# A Helical Minibinder on a Bacterial Sterol-Binding Protein

The surface our binder covers lies toward the C-terminus of a bacterial sterol-binding protein, where two helical stretches, a short strand and their connecting loops come together.

Target sequence: MATNPSDFFAAKAEQLQGASGALDGINATYQFNLSGDDGGNWVIQLSDENKEVREGEEEDAQCVISMTAEDFMAMIGGSLNPQMAFMTGKLRVKGDMGLALKLQSVLA

The binder is a helical miniprotein of 86 residues.

Starting sequence: SEELVRFMEFILSELEKAAAEGRFELAKDVAEQFVDQLKYELAKMQADPGHSKDDERRVKKTLRKAKKVHKVSKKEAKKEAAAANN

Predicted complex (target, then binder):
């Protein structure tokens, strides 16, 4: 079980190499900017042909997610719902809100 | 899409609730981001030749209301901050 964002994104990269169909239909680039201890910047780039996770920033990301690393880990662990994270100010979204609605699926 | 518009209307409802409950700092912060997101989504929708006119109308209405909550919540949060310093 991942205990920090770096381990989570590394595991997600491996998972998506084997994931068939689950995230098809999502053609998007997500940028994650995580602050605080264990923070950093990661990109999830999705298409039907290629699903990639990498550290860094992508100027062309359609959906930029900003939150603390602590809140991010709570969100992927299921104790913080993304919609409620937005409503409580813990999750900030820049860009395509429709893509933000798919976060639960993307991060699962 | 209908799902996105319903989500934005839900956010507005929760924002109005937060303001009515006196949680003005939270409402201000969320409304500020939400107004920016609504502007983005409206522009994207208007650029799509196949968009729903009903969805556009609903998003415009949601944007107007979110701006009002933001303005009111910003004023009230400032008043609370000033009162706390006195």

All structures and changes in binding here come from computation, not measurement. Each candidate is built on the baseline, the best design so far, and compared with it. Substitutions always refer to the binder.

## The target's strand and the helix before it

We begin with E14K, a charge reversal on binder helix 1. The starting design cannot be reliably placed on the target, so we can assign E14 no contacts. Given E14K, the candidate is expected to roughly equal the baseline in binding. Its placement is also uncertain, and we keep E14.

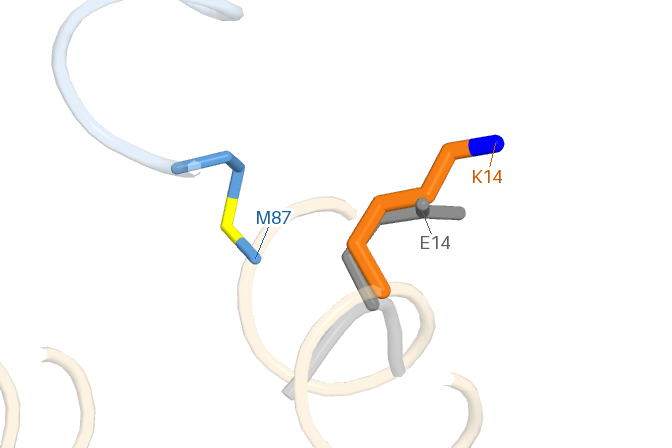
E14K is shown with target M87, the old side chain in gray, the new in orange and the target in blue. Here and below, any dashes link polar atoms that lie close in one sampled model; the text counts only contacts that most of the models share.

Q37N shortens a side chain on binder helix 2, again with no known contacts. When you put it into the binder, predicted affinity rises sharply. The binder now has a defined position, with N37 hydrogen bonding to the backbone of target V93 and resting against target M97. The shorter amide probably sits at a suitable distance from the strand. Q37N enters the baseline.

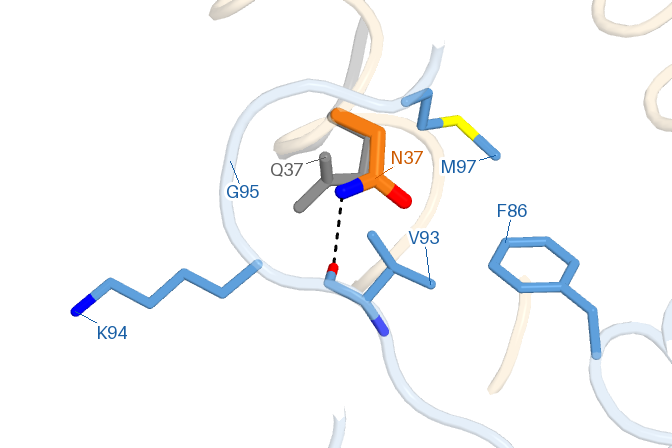
Q37N with target F86, V93, K94, G95 and M97.

V30N replaces a valine that lies against target F86 and M87. If we introduce it, we see much looser predicted binding. The model can no longer settle on a complex, plausibly because a polar amide gives up water beside these nonpolar side chains and gains little in return. V30 stays.

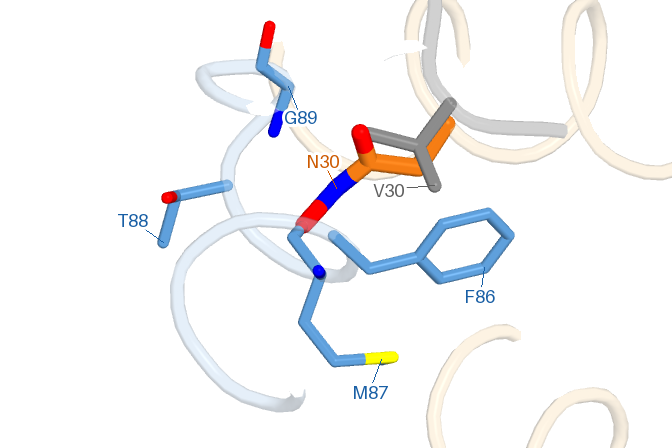
V30N with target F86, M87, T88 and G89.

## Around target D96 and M97

M8L/A18L places two leucines on binder helix 1, where M8 touches target M97 and A18 has no consistent partner. Given this pair, the candidate is expected to surpass the baseline in binding. L8 keeps the contact with target M97, and L18 reaches target M87. The added nonpolar contact may help, but we cannot divide the credit. Both substitutions are carried forward.

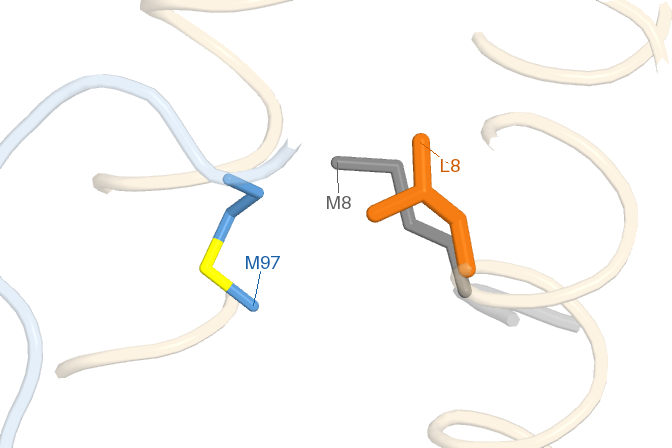
M8L with target M97.

E41N replaces a glutamate that touches target M97 and hydrogen bonds to its backbone, close to target D96. When you put it into the binder, computed affinity rises. N41 retains the backbone bond and also contacts target D96, forming a hydrogen bond there. The likely explanation is that repulsion between two acids gives way to a favorable pairing. E41N joins the baseline.

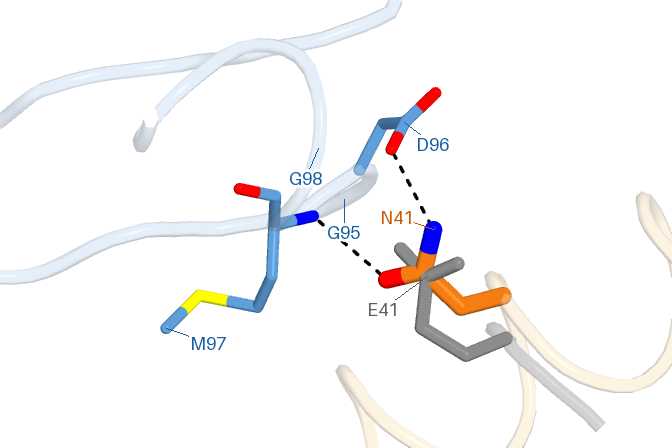
E41N with target G95, D96, M97 and G98.

N37R alters the asparagine that now bonds to the backbones of target V93 and G95 while touching target M97. If we introduce it, we see far looser modelled binding. No dependable complex emerges, suggesting that arginine is too long for so close an approach. We retain N37.

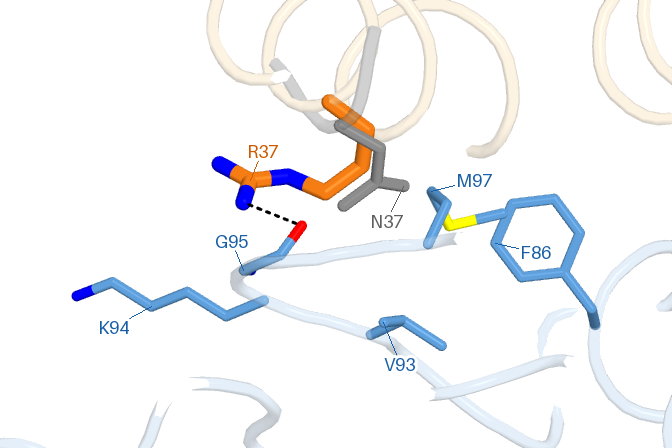
N37R with target F86, V93, K94, G95 and M97.

## The target helix bearing M97 and L101

In E3R/F7Y, both original residues touch target L101, and F7 also meets target M97. Given these substitutions, the candidate is expected to bind about as well as the baseline. Those contacts persist, and Y7 adds target Q83. This edge appears to tolerate a reversed charge and an extra hydroxyl, but the baseline stands.

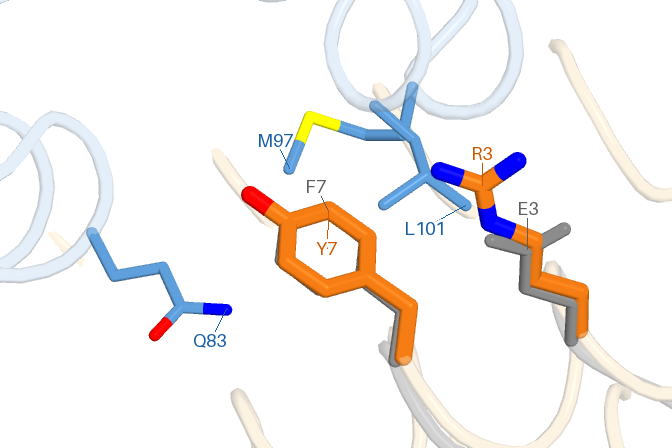
E3R/F7Y with target Q83, M97 and L101.

E3K/L8F changes the glutamate beside target L101 and the leucine against target M97. When you put both into the binder, predicted affinity falls. K3 only grazes target L101, while F8 still meets target M97. Binder N37 loses its bond to target G95, and binder N41 trades target D96 for the G95 backbone. A bulky ring might displace the helices, although neither substitution is isolated. We adopt neither.

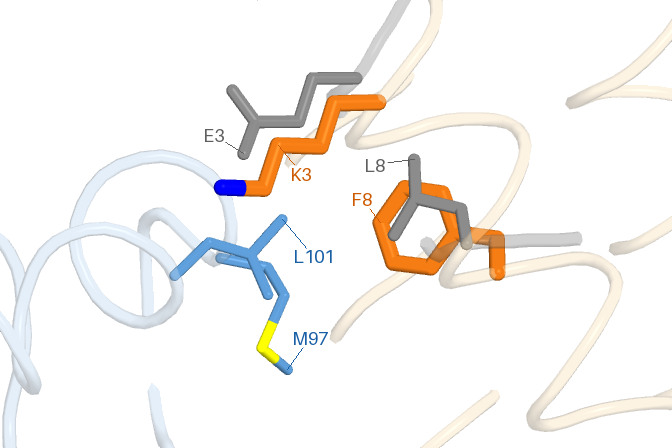
E3K/L8F with target M97 and L101.

## The target backbone from V93 to M97

N37L exchanges the amide that bonds to target V93 and G95 for a hydrocarbon of similar size. If we introduce it, we see looser predicted binding. L37 lies against target F86, V93 and K94, but its side chain cannot hydrogen bond. Binder N41 also loses its bond to target D96, and binder E3 and L8 lose their contacts. Nonpolar contact seems a poor replacement for the backbone bonds, so N37 stays.

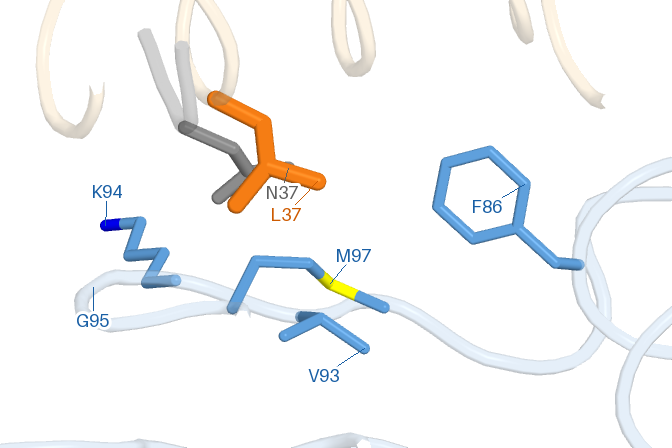
N37L with target F86, V93, K94, G95 and M97.

N37E puts an acid in place of the same amide. Given N37E, the candidate is expected to fall far short of the baseline in binding. E37 touches target K94 and M97 and bonds to the target backbone at G95, but no longer at V93, while binder N41 lets go of target D96. A carboxylate cannot donate a hydrogen bond as asparagine can, and its charge may be unwelcome near target D96. We discard it.

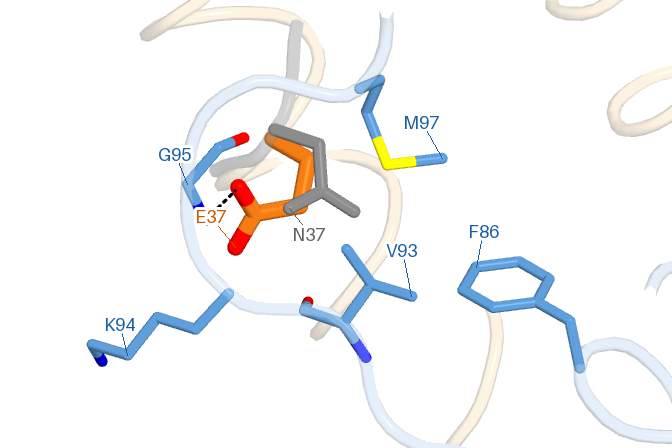
N37E with target F86, V93, K94, G95 and M97.

V30N/N41F changes the valine on target F86 and M87 together with the asparagine bonded to target D96 and M97. When you put both into the binder, modelled affinity falls steeply. The binder's position becomes uncertain, and we drop the pair. Because V30N alone behaves this way in an earlier baseline, we learn little about F41.

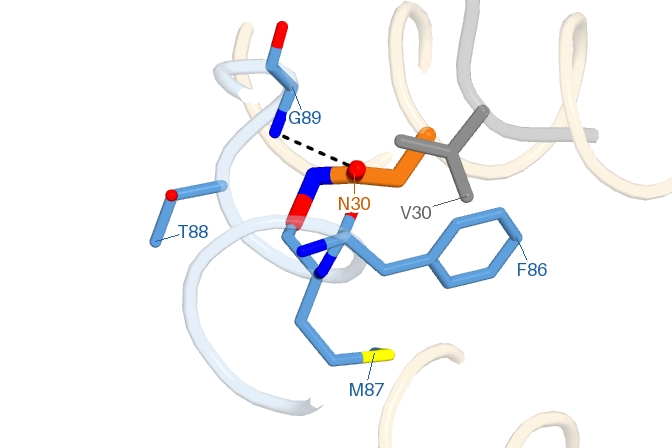
V30N with target F86, M87, T88 and G89.

## The rim of the interface

Y40P replaces a tyrosine lying across target G95 and D96. If we introduce it, we see much looser computed binding. P40 has no lasting contact with the target, and binder N37 and N41 lose their respective bonds to target G95 and D96. Proline removes the ring and probably distorts binder helix 2 as well, since it lacks a backbone NH. Y40 remains.

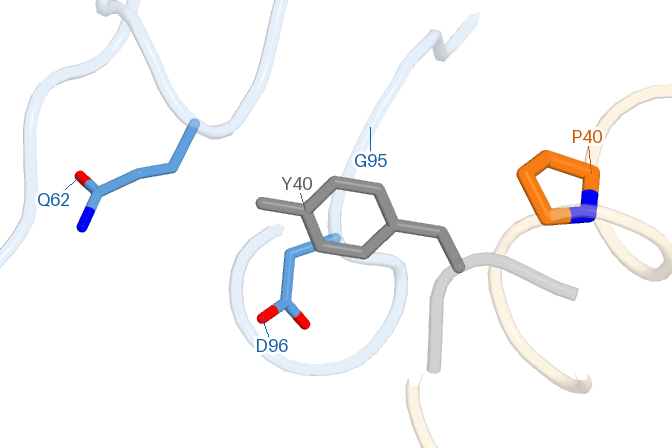
Y40P with target Q62, G95 and D96.

L26Q changes a leucine that touches target T88. Given L26Q, the candidate is expected to roughly match the baseline in binding. Q26 instead hydrogen bonds to the backbone of target M87, so one modest interaction apparently offsets another. We keep L26.

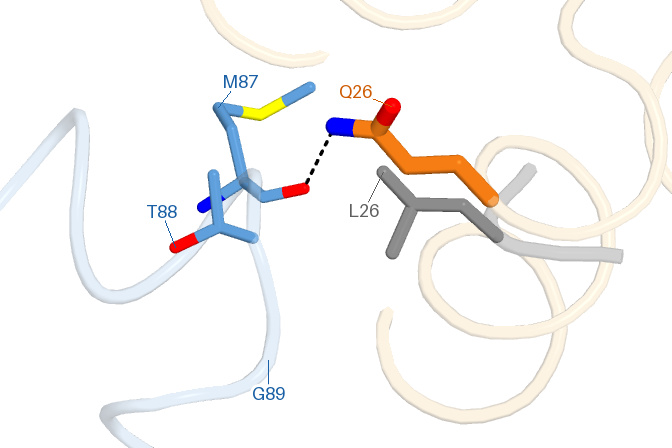
L26Q with target M87, T88 and G89.

L4M changes a leucine seated against target M97 and G98. When you put it into the binder, predicted affinity falls sharply. M4 touches the same residues, so its own contacts do not explain the result. Elsewhere, binder I11 leaves target M87, and binder N37 and N41 lose their respective bonds to target G95 and D96. Perhaps leucine's branched shape helps set how the whole binder sits. L4 stays.

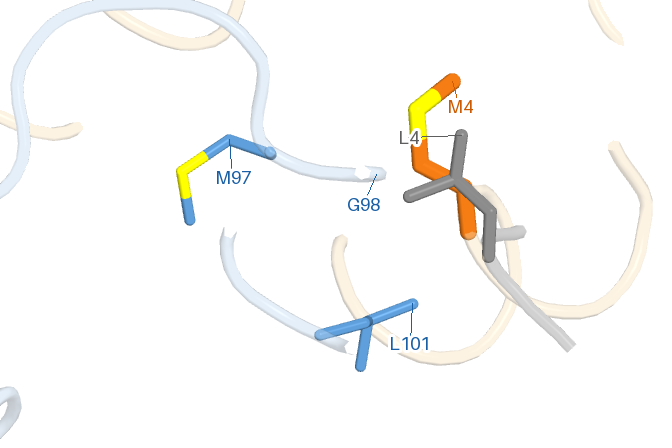
L4M with target M97, G98 and L101.

L8A shortens another leucine that contacts target M97. If we introduce it, we see looser modelled binding. A8 scarcely reaches that methionine, and although binder F34 now meets it, this apparently does not replace the missing nonpolar surface. We retain L8.

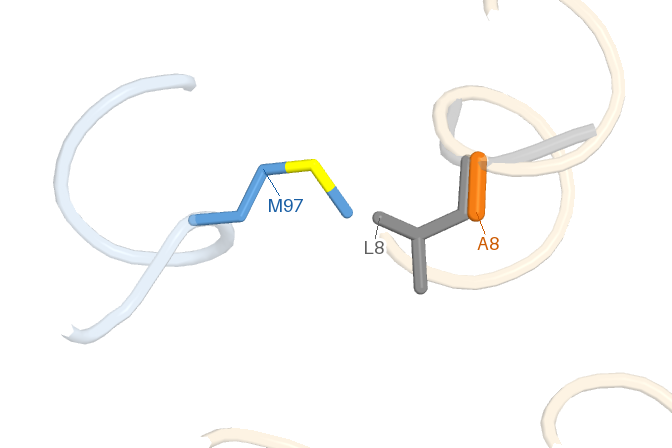
L8A with target M97.

F7L replaces the ring that rests on target M97 and L101. Given F7L, the candidate is expected to bind about as well as the baseline. L7 touches target Q83 and L101, while binder I11 loses target M87. An aromatic ring seems optional at binder position 7, and the baseline is unchanged.

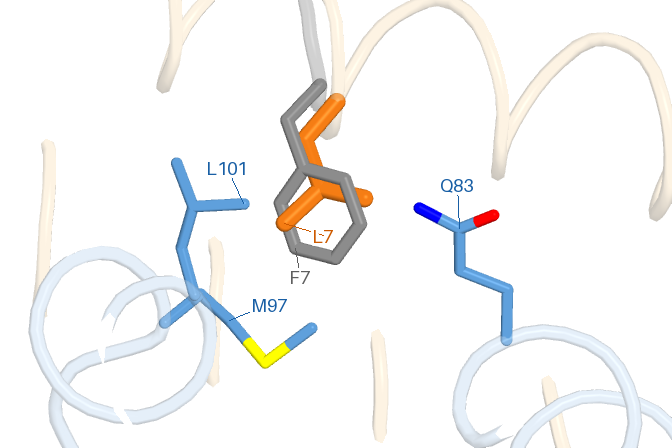
F7L with target Q83, M97 and L101.

## The target's G95–D96 loop

L26V/Y40T alters the leucine beside target T88 and the tyrosine over target G95 and D96. When you put both into the binder, computed affinity falls a long way. V26 only brushes target M87, and T40 reaches target G95 alone. Binder I11 and L18 both leave target M87, and binder N37 loses its bond to target G95. Both new residues are smaller and β-branched, which tends to suit helices less well, so either could contribute. Neither is kept.

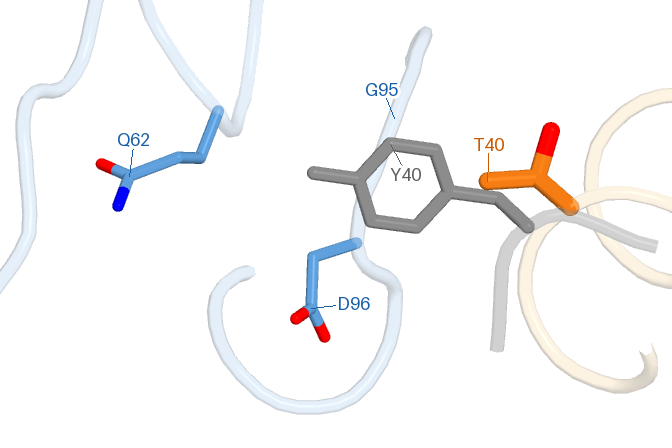
Y40T with target Q62, G95 and D96.

F7L/Y40F changes the ring on target M97 and L101 and removes the hydroxyl from the ring on target G95 and D96. If we introduce the pair, we see essentially steady predicted binding. L7 touches target L101, and F40 covers the same loop residues as before. Since F7L alone is also neutral, the tyrosine hydroxyl appears dispensable. The baseline stands.

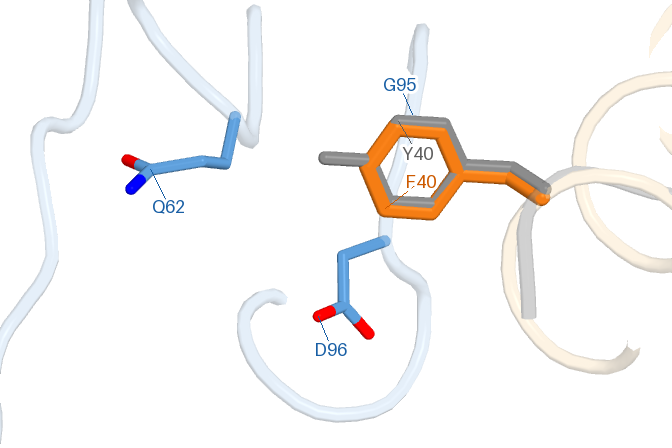
Y40F with target Q62, G95 and D96.

E14V/N41Y replaces a glutamate touching target M87 and the asparagine bonded to target D96 and the M97 backbone. Given this pair, the candidate is expected to fall far below the baseline in binding. It has no reliable placement on the target. A large ring may not fit where N41 meets the loop, but E14V could also be responsible. We keep neither.

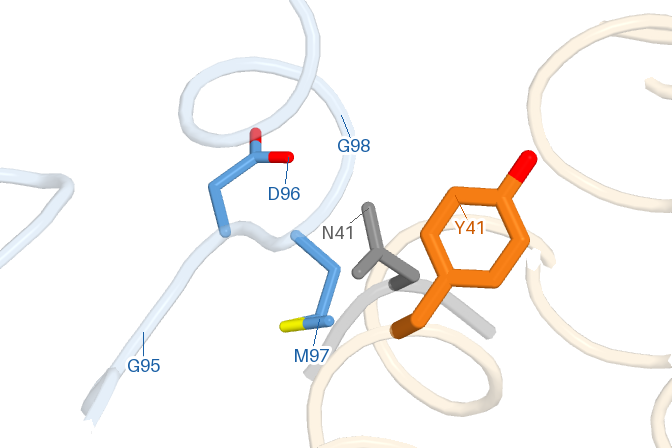
N41Y with target G95, D96, M97 and G98.

## The whole interface

The best design overall is M8L/A18L/Q37N/E41N. It has a confidently modelled interface and is predicted to bind far better than the starting design.

Final sequence: SEELVRFLEFILSELEKLAAEGRFELAKDVAEQFVDNLKYNLAKMQADPGHSKDDERRVKKTLRKAKKVHKVSKKEAKKEAAAANN

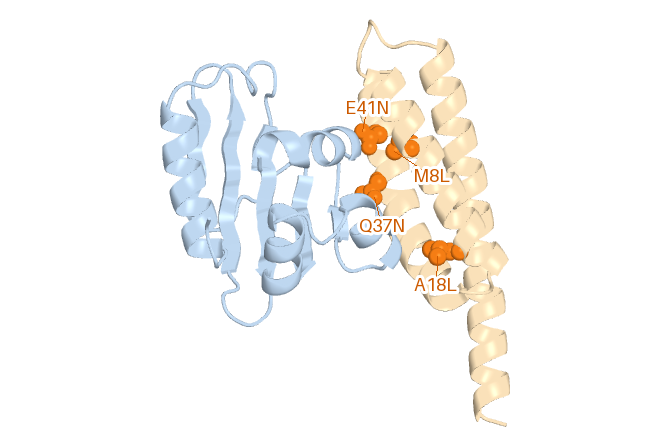
The final complex, with the target in pale blue, the binder in pale orange and the M8L/A18L/Q37N/E41N side chains as orange spheres.

The predictions favor short, neutral amides at binder positions 37 and 41. N37 bonds to the target backbone at V93 and G95, and N41 to target D96 and the backbone of M97. Alongside them, binder Q33 bonds to the backbone of target V93 and binder K44 forms a salt bridge with target D96, though neither position is varied here.

Around this polar center, the predictions favor closely fitted nonpolar side chains. Binder L4 and L8 meet target M97, binder I11 and V30 cover target F86 and M87, and binder L18 adds contact with target M87. At binder position 40, either tyrosine or phenylalanine can cover the target loop. Binder position 7 accepts leucine or an aromatic ring, and position 26 accepts leucine or glutamine.

The predictions argue against an acid at binder position 37 or 41, arginine or leucine at 37, asparagine at 30, proline at 40, alanine at 8 and even the conservative methionine at 4. Aromatic rings at 8 or 41 and threonine at 40 are also suspect, although that evidence comes only from paired substitutions.